Designing a minibinder against a Mesorhizobium DUF1403 family protein

The target is a DUF1403 family protein from Mesorhizobium, or possibly one domain of it: MLPATDDAKPAADRLAALDALRRRVANQSSADAREGVEARRILFSLGMPTANLRAALDALDNFERAIVEHDDRLILEARRLRCLAVLDGIIGGINRRAVRTTSPRKGLGGLPSGIA

The starting binder has 94 residues: DDEDKDEDDEEDDELLILAFNMFGKFVELGLKGYKKRLKKRKGGKHHGHEELEELYEKFRRLFRKLSPDQQPEFMKLIKKFLKRIFEVYKEENH

Predicted complex (target, then binder):
Amino acid sequence: MLPATDDAKPAADRLAALDALRRRVANQSSADAREGVEARRILFSLGMPTANLRAALDALDNFERAIVEHDDRLILEARRLRCLAVLDGIIGGINRRAVRTTSPRKGLGGLPSGIA
Amino acid sequence: DDEDKDEDDEEDDELLILAFNMFGKFVELGLKGYKKRLKKRKGGKHHGHEELEELYEKFRRLFRKLSPDQQPEFMKLIKKFLKRIFEVYKEENH
């Protein structure tokens, strides 16, 4: 009935935030300072290795700069796709780890459930 | 089951993200070189080719470090990237 332990819940919350960020980048045509701050807050909250965090922040910075400066459309789209690719990589990694963590037969199997 | 498997999975995820990022940089640099050549049709200089070759070698090294499970994911990304870039190019050059 319920999903697995609290570990599954934090992963689901992180995935929901990342999915929203991904949709925002995919559809973004104008800069928004509050959305930019929120995107970075999400990325910092993930506890990623420094190299991955730097890659994500740099990709986001470059993409937002292309929007603000009204860069050439091909350059803008390349930067958008780089952002989306990095986000997809992060999401995929969280999904793979969450699947392993939520395997009930390994983690929580064997708990008796009494039926009165 | 095995602690080494968990560490390998995290390293694989880290490498995949870096490979995605490096490919994106490679595409952007190629597009900038392409547009620079369209603007100036003179003397097709080698400097842009050196940067592209360097990025290509870095991305090839990252690709070879990817696990057999991850290499298809990376190839799928490459195809999607190039398909989208080509679509945008076509829209710009009706």
């Amino acid at each position: 009935m319920l999903p697995a332990t609290d570990d599954a819940k934090p992963a689901a919350d992180r995935l929901a935030a990342l999915d929203a960020l991904r949709r925002r980048v995919a559809n973004q045509s104008s800069a928004d300072a509050r959305e930019g701050v929120e995107a970075r807050r999400i990325l910092f909250s993930l506890g990623m290795p420094t190299a991955n965090l730097r890659a994500a922040l740099d990709a986001l910075d470059n993409f937002e700069r292309a929007i603000v400066e009204h860069d050439d459309r091909l350059i803008l789209e390349a930067r958008r796709l780089r952002c989306l690719a990095v986000l997809d990589g992060i999401i995929g990694g969280i999904n793979r780890r969450a699947v392993r963590t939520t395997s009930p037969r390994k983690g929580l199997g064997g708990l008796p459930s009494g039926i009165a | 089951d095995d602690e080494d498997k968990d560490e390998d999975d995290e390293e694989d995820d880290e490498l995949l993200i870096l490979a995605f990022n490096m490919f994106g940089k490679f595409v952007e640099l190629g597009l900038k070189g392409y547009k620079k050549r369209l603007k100036k049709r003179k003397g097709g200089k080698h400097h842009g080719h050196e940067e592209l070759e360097e990025l290509y070698e870095k991305f090839r090294r990252l690709f070879r470090k990817l696990s057999p499970d991850q290499q298809p994911e990376f190839m799928k990304l490459i195809k999607k990237f190039l398909k989208r870039i080509f679509e945008v190019y076509k829209e710009e050059n009706h």

The site is mostly helical. Target residues L74, I75, A78, L81, A85, G89 and I90 form a nonpolar strip, with P49, A51, N52 and A55 alongside. Target arginines R73, R79, R82, R96, R97 and R100 border the strip, and the binder covers it mainly with its second and fourth helices.

All structures and outcomes here are computed, with each effect inferred from a predicted interface rather than measured. Each mutant is compared with the parent sequence, meaning the best design so far.

The first mutant is D13→E/E14→G, on the binder's second helix. D13 lies against target G93 and forms salt bridges with R96 and R97, while E14 touches target P49 and has a backbone hydrogen bond with N52. The predicted effect is negative. E13 keeps G93 and R97 but loses R96, and G14 only grazes N52. A longer acid may fit poorly between the arginines, and glycine may loosen the helix.

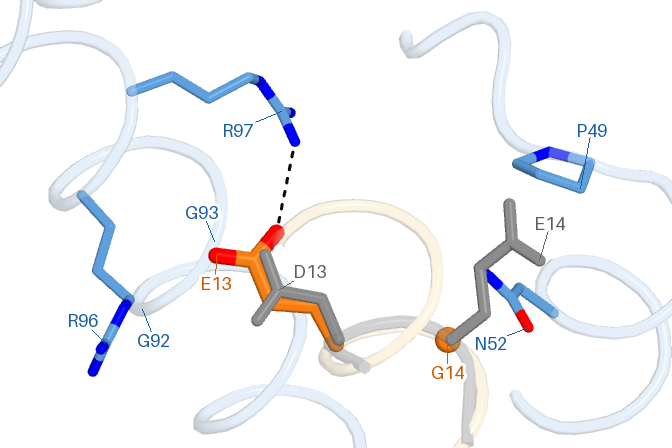
D13→E/E14→G near target P49, N52, R96 and R97, with old side chains in gray, new ones in orange and target residues in blue. The close-ups each come from a single predicted structure, whose polar contacts are dashed; only those that persist from model to model count as bonds in the text.

D13→E/E28→F/E91→D changes binder acids that pair with target arginines: D13 with R96 and R97, E28 with R79, and E91 with R73. This is a far poorer predicted binder. It has no reliable placement on the target, so its contacts cannot be read. Disturbing charge pairs along the whole site is a plausible cause.

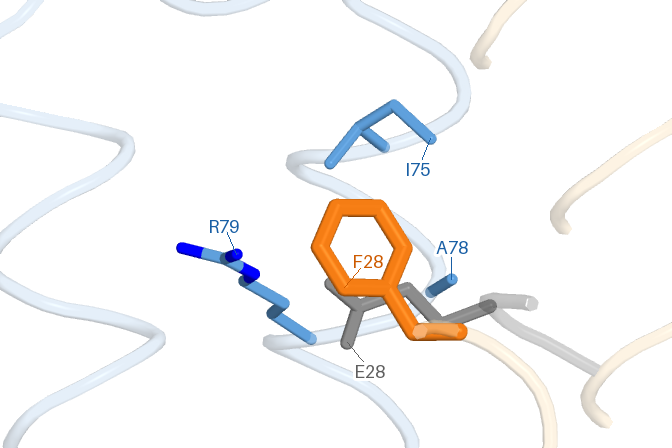
E28→F laid onto the parent's pose, beside target I75, A78 and R79.

In D9→Q/E10→Y/L18→E, binder D9 starts out paired with target R100, E10 skims R97, and L18 rests on A51. The predicted effect is positive, and this mutant becomes the parent sequence. Q9 has no stable contact, Y10 and E18 only brush the target, and binder E28 gains a salt bridge with target R82. That bridge may help, as may removing an exposed leucine, but no single replacement can be credited.

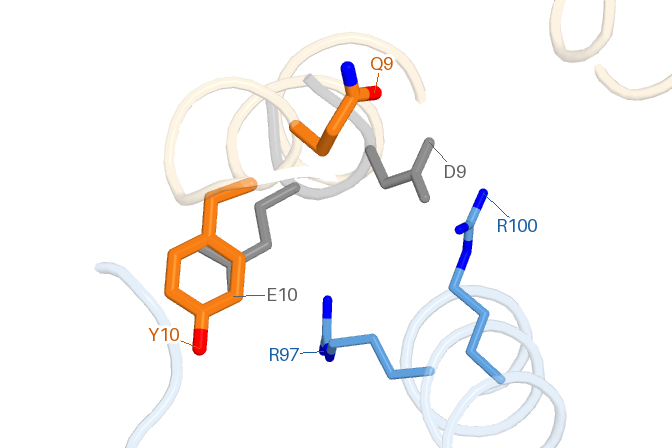
D9→Q/E10→Y with target R97 and R100.

K35→L/Q70→L alters opposite ends of the interface. Binder K35 touches target L74 and forms a salt bridge with D72, while Q70 hardly reaches R96. The pair is predicted to be helpful and is carried into the parent sequence. L35 sits against target D72 and I75, and L70 against R96, although the bridge from binder E28 to R82 disappears. Added nonpolar contact probably outweighs the lost charge pairs, since even arginine offers a hydrocarbon stem to lean on.

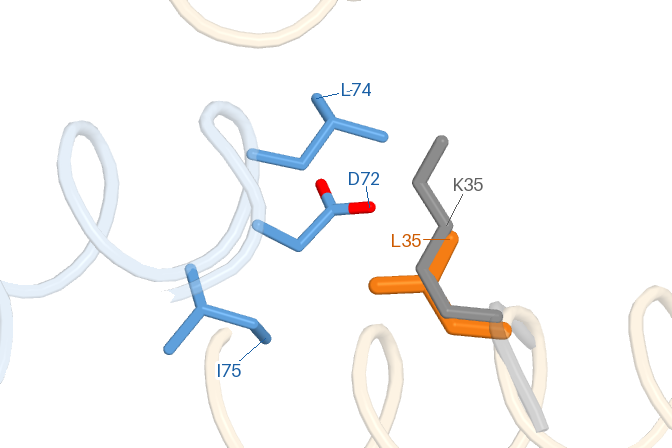
K35→L beside target D72, L74 and I75.

Next is I17→V/K32→R/F81→I. Binder I17 nestles among target N52, G89 and I90, K32 touches I75 near the like-charged R79, and F81 covers L81 and R82. The result is a poorer predicted binder. V17 and R32 keep the same neighbors, including the unfavorable R79, while I81 loses R82. The smaller hydrophobic residues may fill the interface less well, despite new contacts with target R97 and R100 elsewhere.

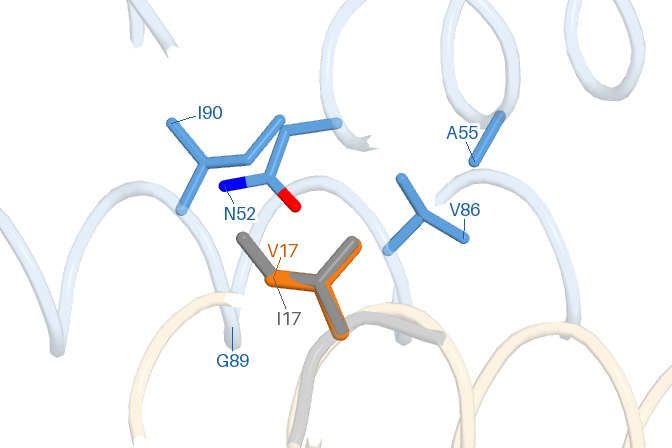
I17→V among target N52, A55, V86, G89 and I90.

F20→A/V88→L replaces the binder ring lying over target A85 and G89 and the valine set among R73, L74 and E77. The predicted effect is strongly negative. A20 retains only A85, and L88 only E77. Small target residues probably need a large partner to cover them, whereas leucine may be the wrong shape for the valine's niche.

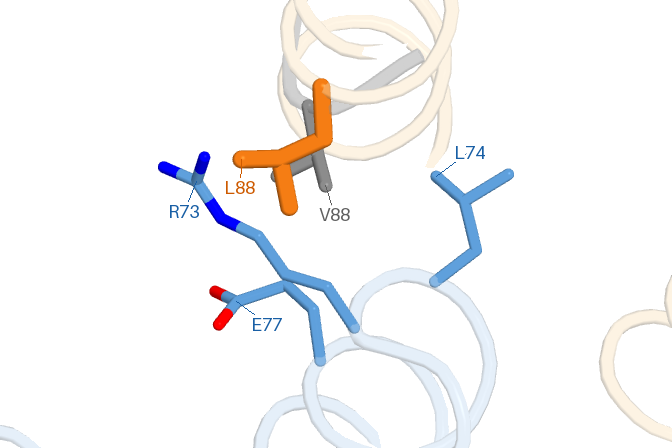
V88→L with target R73, L74 and E77.

In I17→V/L31→V, the binder's original isoleucine meets target N52, G89 and I90, and its leucine meets L74. Together the replacements are predicted to be very harmful. Those contacts all survive and V31 adds I75, so the contacts do not explain the drop. Valine's smaller volume and weaker preference for helices could contribute.

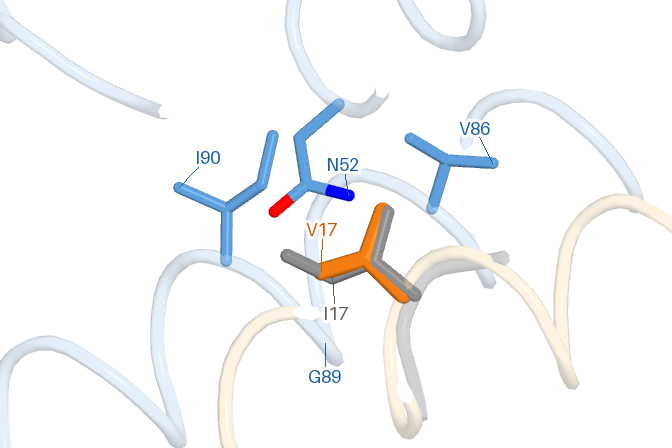
I17→V facing target N52, V86, G89 and I90.

N21→Y/L31→V/V88→R involves both main binder helices. N21 touches target A55 and hydrogen bonds to R82, L31 touches L74, and V88 contacts R73, L74 and E77. This mutant is a much poorer predicted binder. Y21 reaches target V86 and hydrogen bonds to D58, and V31 adds I75, but R88 keeps only E77 and binder E91 loses its bridge to R73. An arginine beside target R73 may repel it and unsettle that end of the interface.

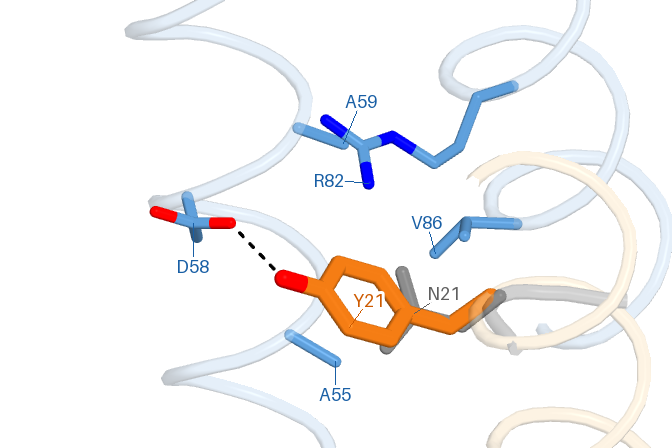
N21→Y among target A55, D58, R82 and V86.

E14→I/K36→A/F81→M changes binder E14, which contacts target P49 and N52, K36, which has no regular partner, and F81, which covers L81 and R82. The predicted effect is negative. I14 keeps P49 without the hydrogen bond to N52, A36 stays clear of the target, and M81 loses R82. Either loss could matter, and each echoes an earlier mutant at the same position.

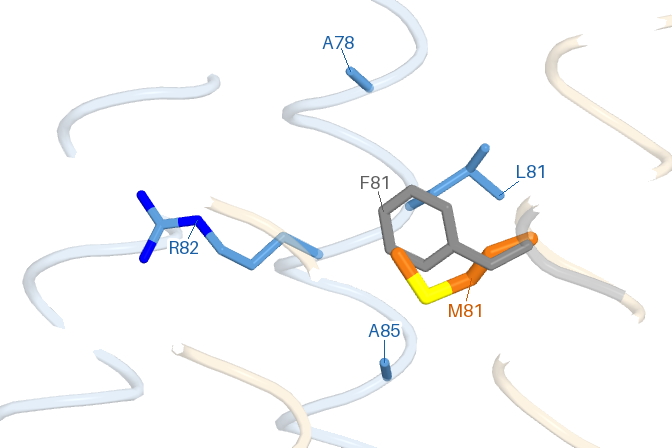
F81→M near target A78, L81, R82 and A85.

L77→V/L82→V/I85→L falls within the binder's fourth helix. L77 touches target A85, L82 makes no lasting contact, and I85 touches A78 and L81. The replacements are predicted to be harmless but bring no clear gain, so the parent sequence stays. V77 and L85 preserve the contacts, with L85 adding E77. These positions seem to tolerate modest changes in aliphatic shape.

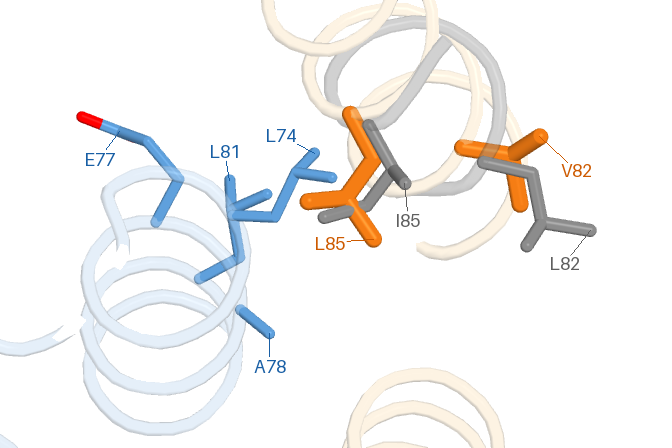
L82→V/I85→L with target L74, E77, A78 and L81.

K5→E/S67→N affects the binder's first helix and a loop, where neither original residue steadily touches the target. The predicted effect is strongly negative. Yet E5 gains a salt bridge with target R100, binder Y10 settles against R97, and N67 remains outside the interface. The contacts leave this result unexplained.

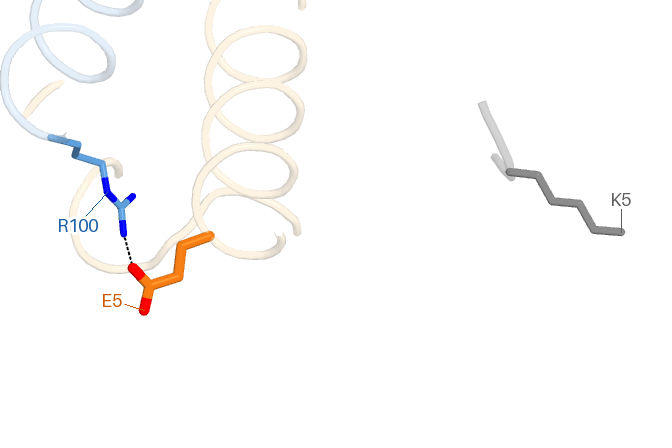
K5→E beside target R100, with the old binder laid onto the new pose.

In E11→R/E28→F/L35→I, binder E11 and E28 initially pair with target R100 and R79 respectively, and L35 touches D72 and I75. A far poorer predicted binder results. R11 leaves the target, and F28 lies against I75 and R79 with no charge to offer. I35 keeps its neighbors, but binder K32 loses I75 and L70 loses R96. Removing acids that face an arginine-rich surface is a likely cost.

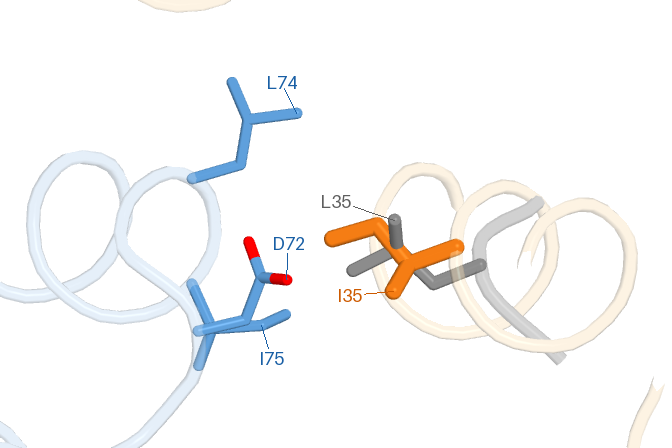
L35→I beside target D72, L74 and I75.

D13→N/G24→A changes the binder aspartate paired with target R96 and R97 and a glycine just within reach of R82. This is predicted to be harmful. N13 keeps G93 but forms no salt bridge. A24 presses on R82, and other contacts shift: binder K25 pairs with target D58, while F20 loses G89 and N21 loses A55. The missing charge, crowding by the new methyl group, or both may be responsible.

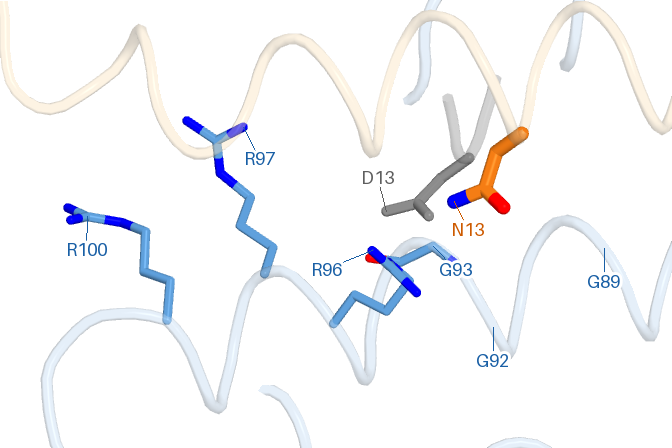
D13→N near target G93, R96, R97 and R100.

G24→V/L35→A/L70→N varies the same binder glycine near target R82, along with L35 on D72 and I75 and L70 on R96. Here the predicted effect is strongly negative. A35 has no stable contact and N70 scarcely meets R96. V24 contacts R82, and binder F20 and N21 again lose G89 and A55. That repetition suggests a side chain at position 24 props the helices apart, on top of any cost from losing the leucines.

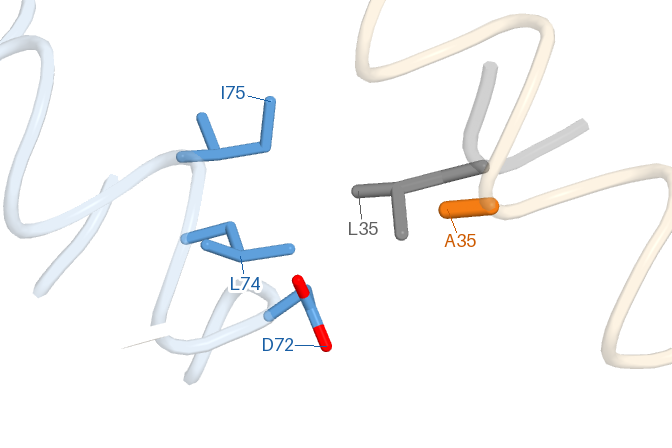
L35→A with target D72, L74 and I75.

F81→W/E92→N replaces the binder ring on target L81 and R82 and the acid paired with R73. The mutant is a poorer predicted binder. W81 retains the ring's contacts, but N92 only skims D72, R73 and L74. Binder E28 gains a bridge to R82, while F20 loses G89. The lost pairing with R73 may be the cost, or the bulkier ring may disturb nearby packing.

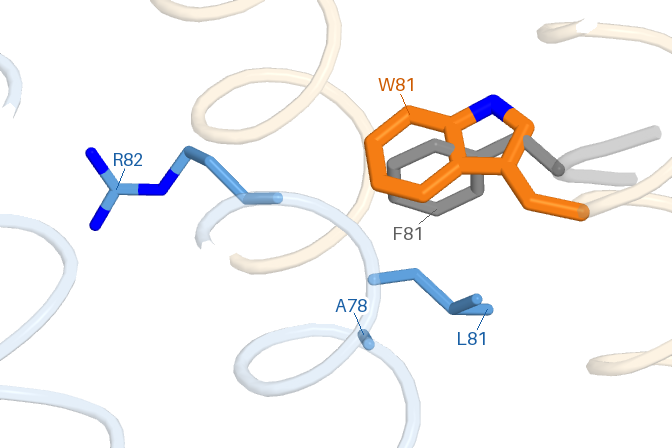
F81→W against target A78, L81 and R82.

I17→L/E28→R/L31→Y runs along the binder's second helix, where I17 meets target N52, G89 and I90, E28 pairs with R79, and L31 touches L74. The combination is predicted to be very harmful. The modelled complex is too uncertain to assign contacts. Repulsion between binder R28 and target R79 is a reasonable suspect, though the other replacements could also fit badly.

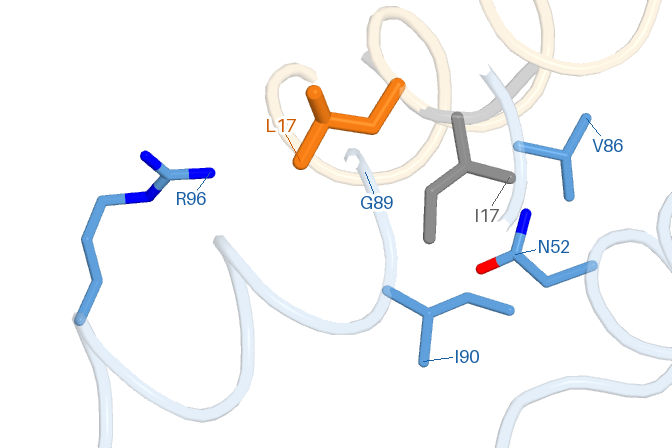
I17→L laid onto the parent's pose, near target N52, V86, G89 and I90.

In E18→F/K32→Q/I85→F, the parent's E18 touches target A51 and hydrogen bonds to N52, K32 lies by I75 and R79, and I85 rests on A78 and L81. The predicted effect is strongly negative, and no dependable binding position emerges. Phenylalanine cannot make a glutamate's hydrogen bond, and it may be too bulky at position 85, where leucine is tolerated.

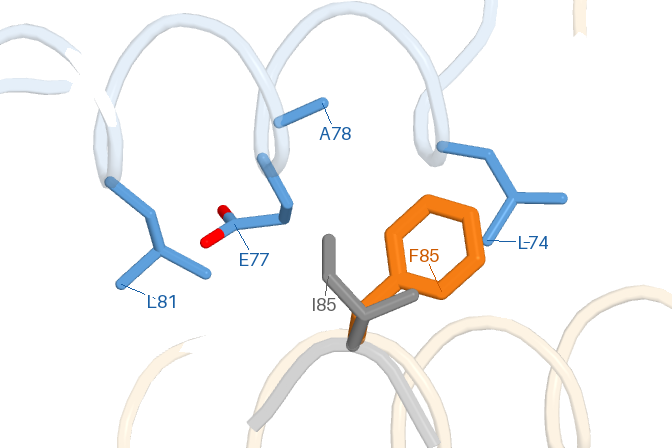
I85→F with target L74, E77, A78 and L81.

I17→A/E92→L changes the binder isoleucine among target N52, G89 and I90 and the glutamate paired with R73. This is a much poorer predicted binder. A17 reaches only G89, and L92 touches R73 and L74 without a salt bridge. A gap at position 17 and the missing charge probably both contribute.

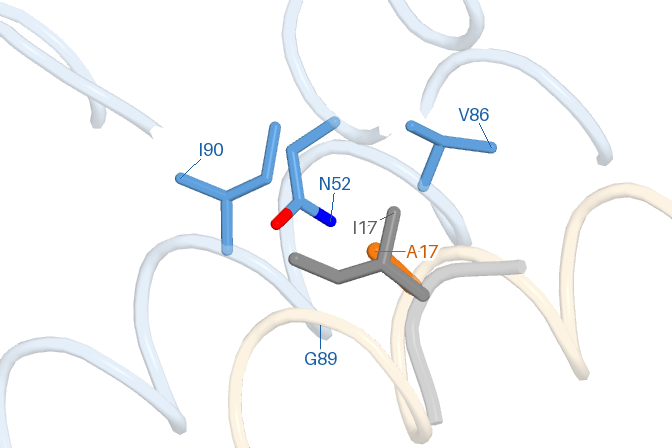
I17→A facing target N52, V86, G89 and I90.

The best design carries D9→Q/E10→Y/L18→E/K35→L/Q70→L and is a far better predicted binder than the start. In its confidently modelled interface, binder Y10 lies on target P49 and A51, and E18 hydrogen bonds to N52.

Its sequence is: DDEDKDEDQYEDDELLIEAFNMFGKFVELGLKGYLKRLKKRKGGKHHGHEELEELYEKFRRLFRKLSPDLQPEFMKLIKKFLKRIFEVYKEENH

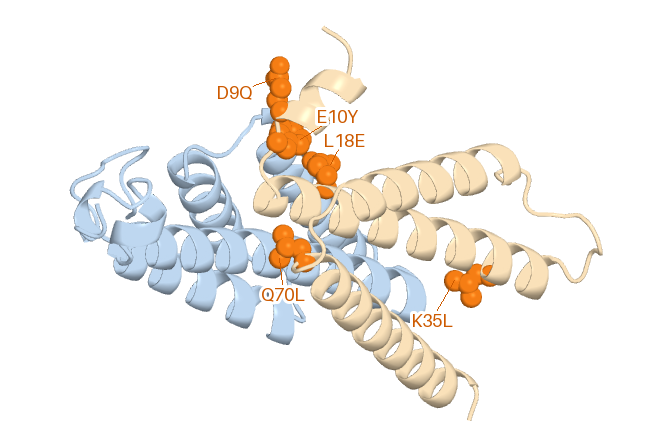
The final complex, with the target in pale blue, the binder in pale orange and side chains that differ from the start as orange spheres.

The predictions favor a binder with a closely fitted nonpolar face bordered by acids, although replacements come in groups and each position's role is an inference. That face uses I17 against target N52, G89 and I90, F20 over A85 and G89, L31 on L74, F81 on L81 and R82, and V88 among R73, L74 and E77. Leucines at binder positions 35 and 70, favored as a pair, extend it toward target I75 and R96. Binder positions 77 and 85 accept similar aliphatic residues.

Around that face, the predictions favor binder E11, D13, E28, E91 and E92 opposite the target's arginines, E14 and E18 by target N52, N21 by R82, and glycine at binder position 24, where the helices pass closely. They argue against neutralizing or reversing those acids, shrinking binder I17, F20 or L31, adding bulk at 24 or 88, and placing a ring at 85. An extra contact is not enough reason to keep a replacement, since several poorer predicted binders gain salt bridges or hydrogen bonds.